The target was a DUF2958 domain-containing protein from Anaerolineae.

Target sequence: MDMLAQVKFFTPDSNWTWYATKFDGQDIFFGLVAGLEVELGYFSLSELQEVRGPWGLPIERDLHFEPQTLRVLIKKHKHERLRQISCSKLKMK

Starting nanobody, numbered sequentially rather than by an antibody scheme: QVQLQESGGGLVQPGGSLRLSCAASGSIDSINAMGWYRQVPGKERELVATISSYGRTFFADSARGRFTISRGNAKNTVYLQMNNLKPEDTAVYYCWSAGIDDGFWETWGQGTQVTVSS

Predicted complex (target, then binder):
Amino acid sequence: MDMLAQVKFFTPDSNWTWYATKFDGQDIFFGLVAGLEVELGYFSLSELQEVRGPWGLPIERDLHFEPQTLRVLIKKHKHERLRQISCSKLKMK
Amino acid sequence: QVQLQESGGGLVQPGGSLRLSCAASGSIDSINAMGWYRQVPGKERELVATISSYGRTFFADSARGRFTISRGNAKNTVYLQMNNLKPEDTAVYYCWSAGIDDGFWETWGQGTQVTVSS
Repeated sequence: MDMLAQVKFFTPDSNWTWYATKFDGQDIFFGLVAGLEVELGYFSLSELQEVRGPWGLPIERDLHFEPQTLRVLIKKHKHERLRQISCSKLKMK
Repeated sequence: QVQLQESGGGLVQPGGSLRLSCAASGSIDSINAMGWYRQVPGKERELVATISSYGRTFFADSARGRFTISRGNAKNTVYLQMNNLKPEDTAVYYCWSAGIDDGFWETWGQGTQVTVSS
């Protein structure tokens, strides 16, 4: 059975995203961290609260996020990363 | 299918160090994360540390600052360096691995005993 991400966090001033499937009730999430790479693992609520992007903006929770499987999300981010690289090369002017 | 084999456990005095090793075999290219859990009899397994296939680490509070986790060059081995060991660290330590690309799976090693006592 695929794990379902229930919560999404993101940086409003950069391209980092976190998806959580489990929470220990205190501090620890399990899910995906989509930054430079897309990585399966744990991350901390208290650490997310300390993150600031390049313009000093804190992490936000996506209130419109609809639950989705980690398998679909990891494929989506890998495909979007490849598309963005291709678009950057085409936009050289 | 992935199989895990732990080694490096043993008896150590408080303040001492141990290095645990875990070797993965089988479908190792499917691994997205590896790590360590531990279990004291009568309690549930608890997270100690993890490392992703791209090197991102995470530590439980009980391990942070005292333990480090690393991967071997071949990406099929993970190490847990445990420093400043305390009696509370006494447990069976289990290697863990997980993948997600074709649906979520996880697997566990058979465990290695770590005992911290005088």

All structures and binding effects were computed, not measured.

## Round 1: CDR2 and CDR3

Ser52→Thr + Ser53→Gly + Gly103→Thr was predicted to be strongly detrimental, so the starting design remained the current lead. Binder Ser52 had hydrogen-bonded to target Glu39, while the other positions had contributed little. Threonine's extra methyl may have crowded that bond, but the variant had no reliable placement to inspect.

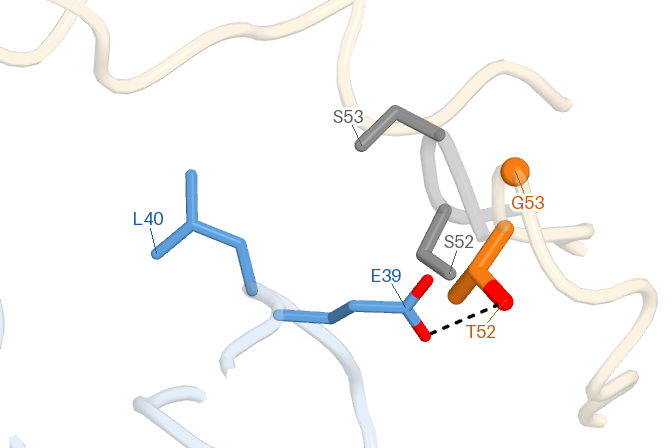
Ser52→Thr + Ser53→Gly near target Glu39 and Leu40, with old side chains gray, new ones orange and target residues blue. Only one of the repeated predictions is pictured each time, with dashes for its possible hydrogen bonds; the text follows the consensus of the predictions, so the two can differ.

## Round 2: CDR2 and CDR3

Against the current lead, Arg56→Tyr + Gly103→Tyr + Phe104→Val lost heavily on predicted affinity. Binder Arg56 had lain against target Val33 and Glu39 and hydrogen-bonded to the Tyr42 backbone. Binder Phe104 had covered target Met3 and Phe30. Losing the charge or the ring could have mattered, but the variant's position was too uncertain to tell.

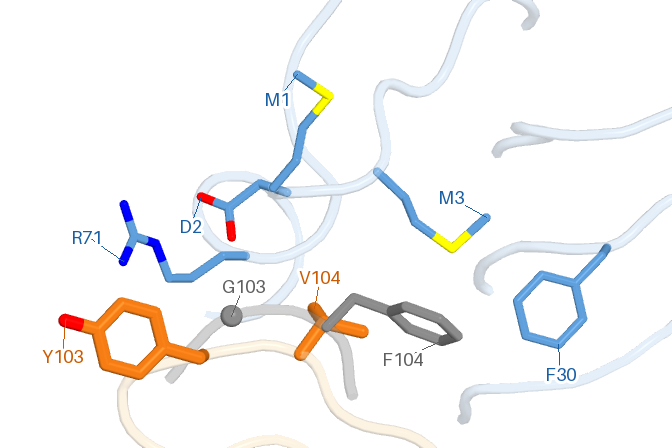
Phe104→Val + Gly103→Tyr, laid onto the earlier pose, near target Met3, Phe30 and Arg71.

## Round 3: CDR2 and CDR3

The binder was altered by Tyr54→Trp + Asp102→Gly + Phe104→Met, and its predicted grip loosened sharply. No convincing complex emerged. Binder Tyr54 had rested on target Glu37 and Glu39, and Asp102 had only grazed target Arg71. Flexible methionine may have been a poor substitute for a flat ring beside target Phe30.

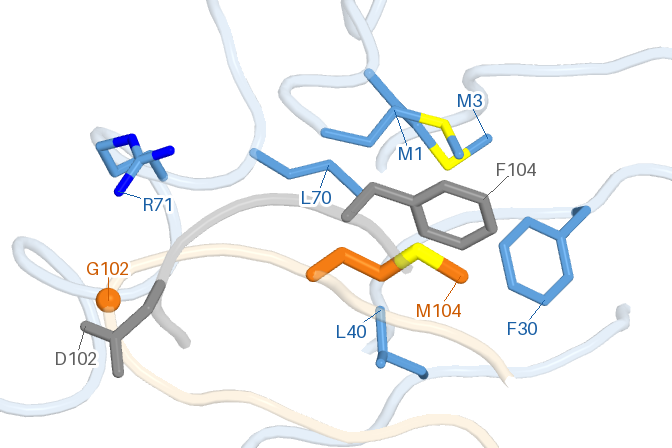
Phe104→Met + Asp102→Gly near target Met3, Phe30 and Arg71.

## Round 4: CDR2 and CDR3

The Arg56→Phe + Phe58→Ile + Trp96→Leu mutant looked like a wash in the predictions and was not kept. Binder Phe58 had spanned target Ile28 and Tyr42 through Ser44, and Trp96 had met target Phe30. The variant docked differently, with its new side chains on target Pro58, Gly56 and Trp55, respectively. The tie therefore did not show that the original site tolerated them.

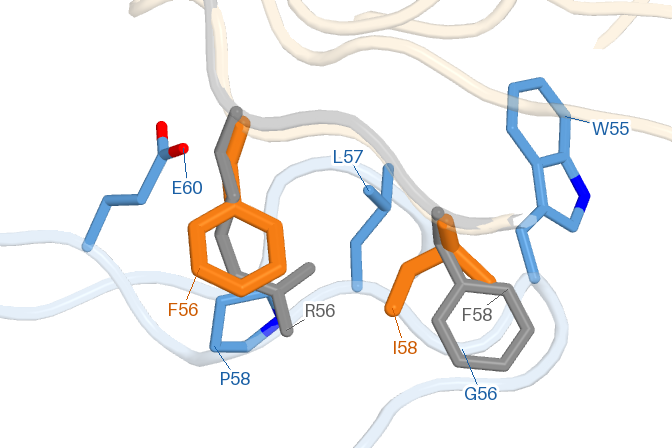
Phe58→Ile + Arg56→Phe near target Trp55, Gly56 and Pro58, with the old binder laid onto the new pose.

## Round 5: All three CDRs

The computed effect of Met34→Arg + Phe58→His + Ile100→Val + Asp101→Phe was reduced engagement. Smaller, more polar His58 kept only target Tyr42, and Val100 held target Leu40 and Ile74 but lost Leu70. Phe101 gave up a salt bridge to target Lys78 and found no partner. Position 34 made no lasting contact before or after.

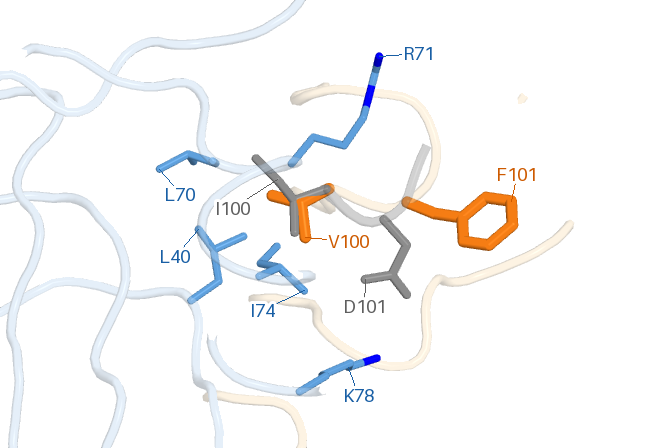
Ile100→Val + Asp101→Phe near target Leu40, Leu70, Ile74 and Lys78.

## Round 6: CDR1 and CDR3

Ile31→Asn + Ala33→Val + Ile100→Val + Phe104→Tyr was likely an improvement in predicted binding, and it became the current lead. Previously unengaged, binder position 31 now touched target Ile74 and hydrogen-bonded to Lys78. Binder Val33 settled against target Leu40, which alanine had only brushed. Val100 and Tyr104 preserved their predecessors' hydrophobic contacts. Together, the gains apparently outweighed losing the Asp101 salt bridge and binder Asn32's contact with Leu40.

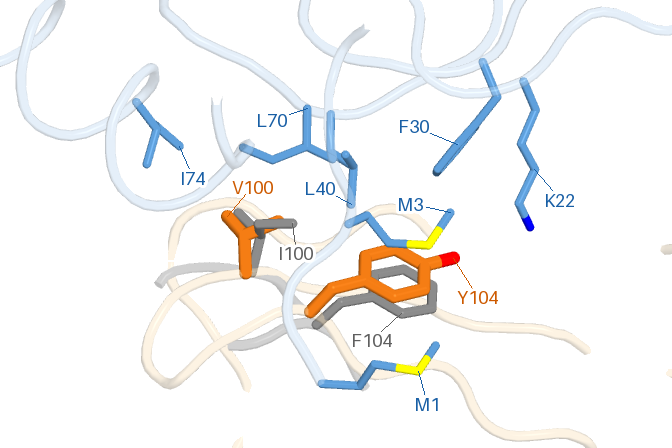
Phe104→Tyr + Ile100→Val near target Met3, Phe30, Leu40, Leu70 and Ile74.

## Round 7: CDR3

Gly103→Thr was predicted to be beneficial and was carried forward. Glycine had skimmed target Asp2 and Arg71, whereas threonine rested against Met1, and binder Val100 now reached target Arg71. A small branched side chain plausibly added surface and steadied the loop. This result shifted suspicion for round 1 toward its CDR2 mutations.

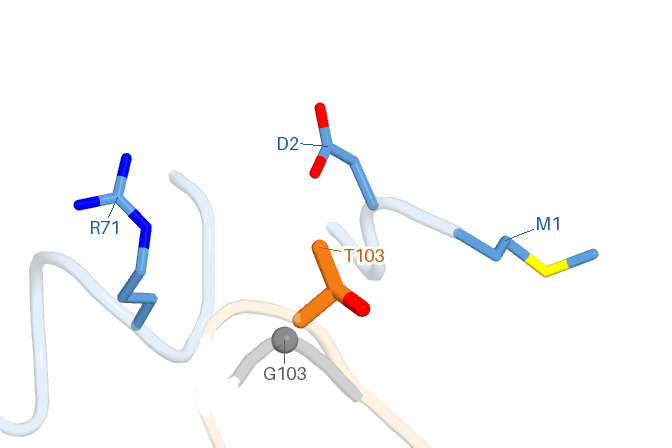
Gly103→Thr near target Met1, Asp2 and Arg71.

## Round 8: CDR3

Against the current lead, Ala98→Val + Asp101→Tyr + Thr103→Gly + Tyr104→Phe lost badly on predicted affinity and could not be placed with confidence. Both reversions restored residues that had docked before, which cast suspicion on the others. Binder Ala98 had sat just off target Phe30 and Leu40, where valine may not have fitted.

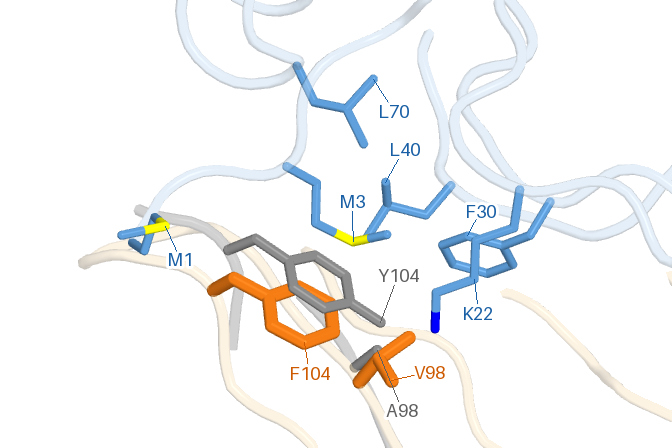
Tyr104→Phe + Ala98→Val near target Met3, Phe30 and Leu40.

## Round 9: CDR2 and CDR3

With Phe58→His + Asp101→Phe + Tyr104→Phe, the modelled grip loosened greatly. Phe104 still covered target Met3 and Phe30, but His58 lost target Ile28 and Phe43, and Phe101 found no partner. Binder Arg56 also lost the current lead's salt bridge to target Glu39. His58 and Phe101 had now fared poorly twice, though always together.

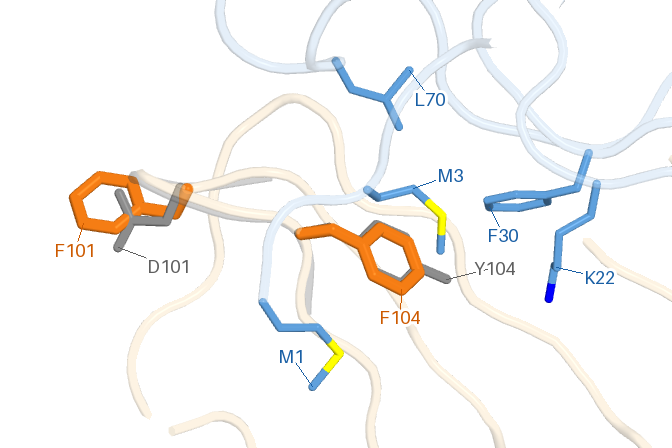
Tyr104→Phe + Asp101→Phe, with target Met3, Phe30 and Leu70.

## Round 10: CDR2 and CDR3

The Tyr54→Asn + Arg56→Phe + Val100→Ser mutant looked like a large step backward in the predictions. Asn54 kept only target Glu37. Phe56 still touched target Glu39 but could form neither arginine's salt bridge nor its hydrogen bond to the Tyr42 backbone. Ser100 retained target Leu40 while losing Leu70, Arg71 and Ile74, probably being too small and polar for that patch.

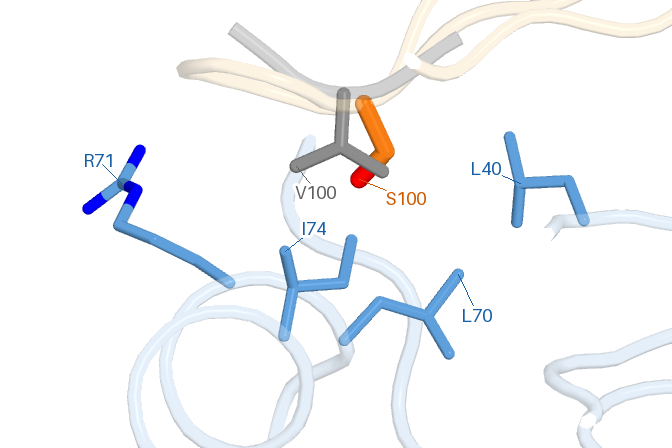
Val100→Ser near target Leu40, Leu70, Arg71 and Ile74.

## Round 11: CDR3

The computed effect of Trp96→Pro + Asp102→Glu + Tyr104→Leu + Glu106→Lys was greatly reduced engagement, with no trustworthy docking. Binder Trp96 and Tyr104 had both contacted target Phe30, and both aromatic rings were now gone. Proline may also have distorted the loop's base, and Lys106 may have repelled nearby target Lys22.

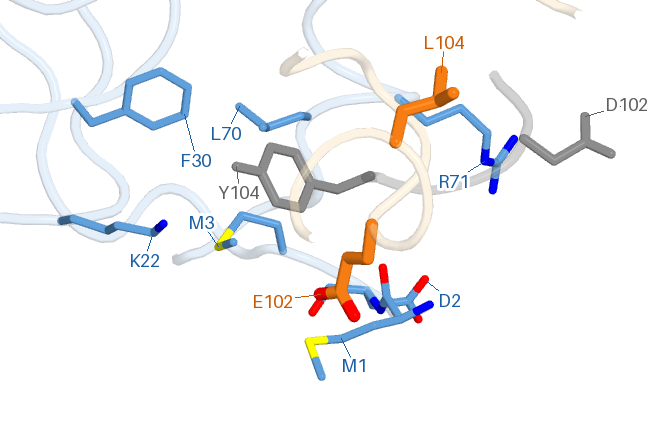
Tyr104→Leu + Asp102→Glu, laid onto the earlier pose, near target Met3, Phe30 and Arg71.

## Round 12: CDR1

Ser30→Thr was likely a wash for predicted binding and was not adopted. Serine had hydrogen-bonded to target Lys78, whereas threonine made only glancing contact. That bond evidently contributed little by itself.

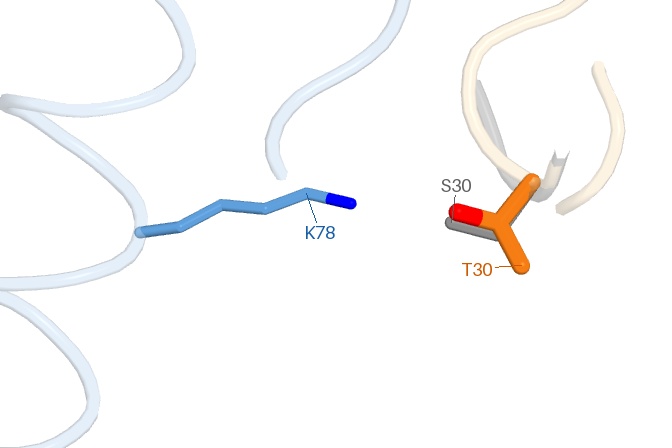
Ser30→Thr near target Lys78.

## Round 13: CDR2 and CDR3

Phe58→Met + Val100→Asn + Asp102→Trp + Thr103→Tyr was predicted to be highly detrimental. Met58 kept phenylalanine's partners, and Trp102 preserved a backbone hydrogen bond to target Arg71. However, polar Asn100 lost target Leu70 and Arg71, and bulky Tyr103 left target Met1. Binder Asn31 also lost its bond to target Lys78. The contacts pointed more toward positions 100 and 103 than 58.

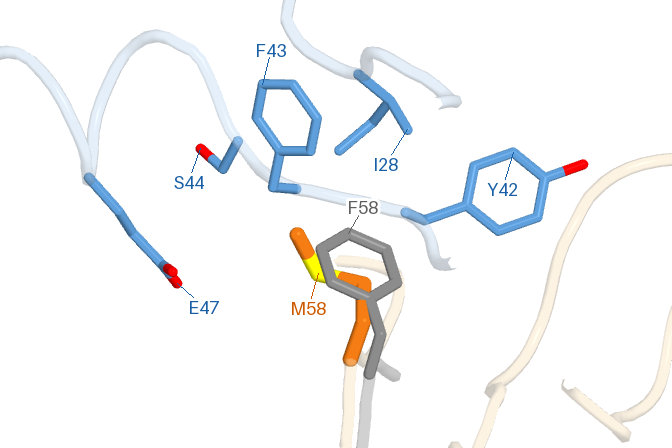
Phe58→Met near target Ile28, Tyr42, Phe43 and Ser44.

## Round 14: CDR2 and CDR3

Ser52→Gly + Val100→Leu + Asp102→Gln tied on predicted affinity, so the current lead stayed. Leu100 retained target Leu40, Leu70 and Ile74, while Gln102 lost the backbone bond to target Arg71. Target Glu39 lost its bonds to binder Ser52 and Arg56 but gained hydrogen bonds to the binder's backbone at 53 and 54. That exchange may have compensated.

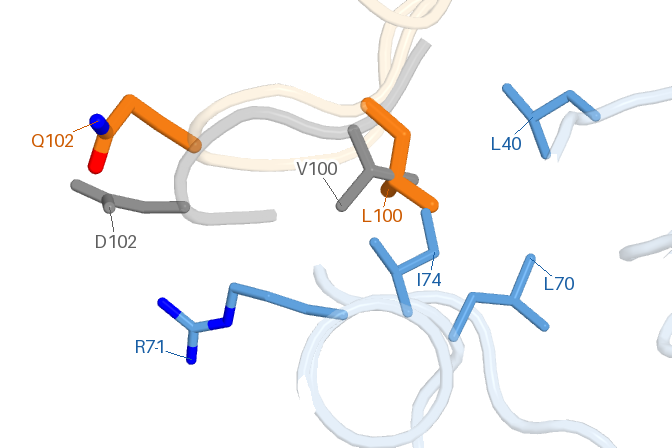
Val100→Leu + Asp102→Gln near target Leu40, Leu70, Arg71 and Ile74.

## Round 15: CDR2 and CDR3

The binder was altered by Ser53→Gly + Tyr54→Gly + Gly99→Ala. Its predicted grip tightened, making it the current lead. Gly54 traded the ring's contacts for a backbone hydrogen bond to target Glu39, perhaps because adjacent glycines let the loop turn closer. Gly53 and Ala99 touched the target only lightly. Binder Asn31 exchanged its bond to target Lys78 for a backbone-to-backbone bond with Leu40, which binder Tyr104 now also reached.

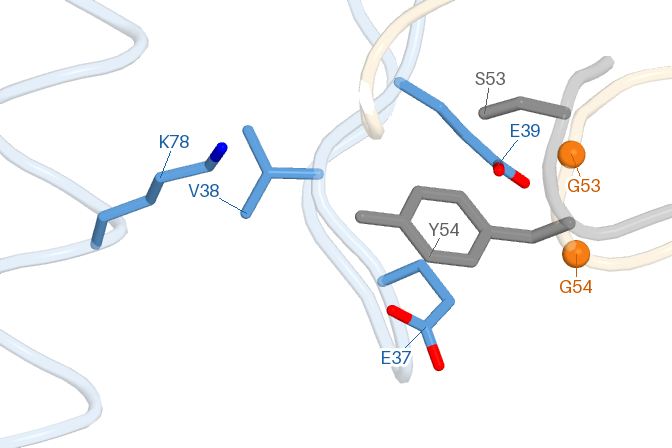
Tyr54→Gly + Ser53→Gly near target Glu37, Val38 and Glu39.

## Round 16: CDR1 and CDR3

The Ser30→Asp + Ala98→Tyr + Asp101→Arg mutant looked like a major step backward in the predictions. Asp30 lost target Lys78 despite their opposite charges, while Arg101's backbone bonded to target Arg71. Tyr98 reached target Met3, Phe30 and Leu40, but apparently displaced its neighbours. Binder Tyr104 lost Phe30, and Asn31 lost Ile74 and its Leu40 backbone bond, although it regained Lys78.

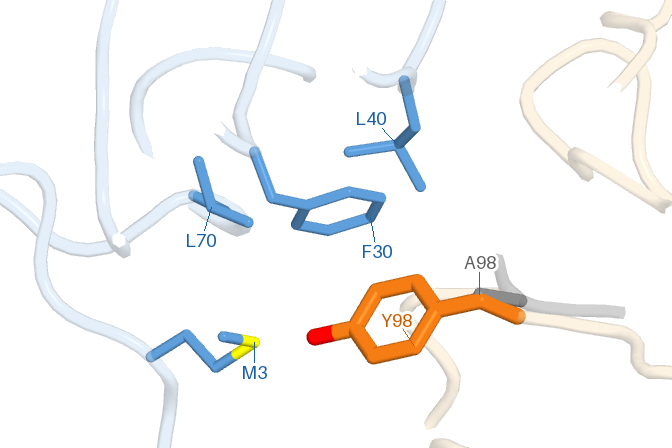
Ala98→Tyr near target Met3, Phe30 and Leu40.

## Round 17: CDR1 and CDR3

The computed effect of Ser30→Ala + Val100→Arg + Asp102→Thr + Thr103→Ile was sharply reduced engagement. The binder docked differently, and Ala30, Thr102 and Ile103 had no stable partners. Arg100 hydrogen-bonded to target Thr17 and the backbones of Thr11, Ser14 and Trp16. A long, charged side chain probably did not suit valine's hydrophobic site beside target Arg71.

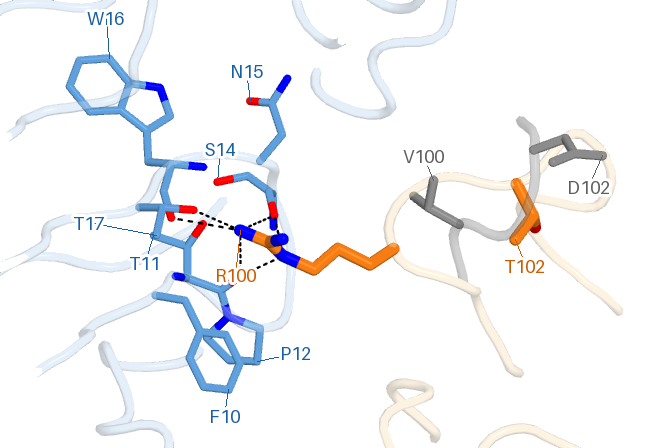
Val100→Arg + Asp102→Thr, with target Thr11, Ser14, Trp16 and Thr17 and the old binder laid onto the new pose.

## What the predictions favored

The best design came from round 15 and combined the mutations of rounds 6, 7 and 15. It was predicted to bind far better than the start, with a confidently modelled interface.

Final sequence: QVQLQESGGGLVQPGGSLRLSCAASGSIDSNNVMGWYRQVPGKERELVATISGGGRTFFADSARGRFTISRGNAKNTVYLQMNNLKPEDTAVYYCWSAAVDDTYWETWGQGTQVTVSS

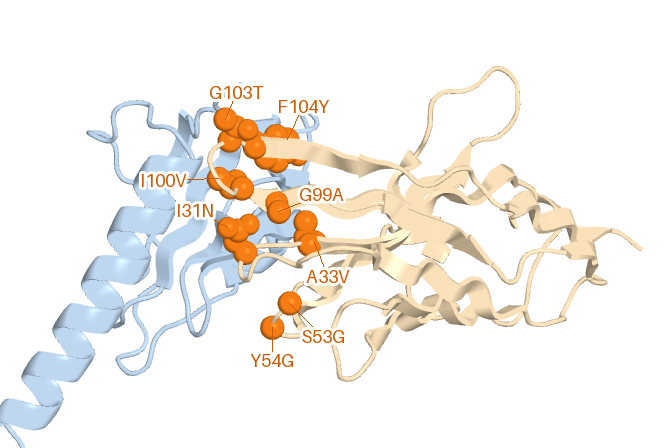
The final complex, with the target pale blue, the binder pale orange and side chains that differ from the start as orange spheres.

The predictions favored hydrophobic cover across the target's core patch. Binder Trp96, Val33 and an aromatic residue at 104 met target Phe30, and a branched aliphatic residue at 100 suited target Leu40, Leu70 and Ile74. Binder Tyr37, Leu47, Thr50 and Phe58 surrounded target Tyr42.

Polar partners were favored around that patch. Target Glu39 engaged binder Ser52, Arg56 and the backbone of a glycine-rich turn. Binder Asn31 paired with the backbone of target Leu40, and Glu106 with target Lys22. Thr103 was the only mutation predicted to help when tested alone.

The predictions argued against polar or charged residues at binder position 100, nonaromatic residues at 104, anything larger than alanine at 98, and aromatic residues at 56, 101 or 103. Because those mutations came in combinations, each warning remained an inference.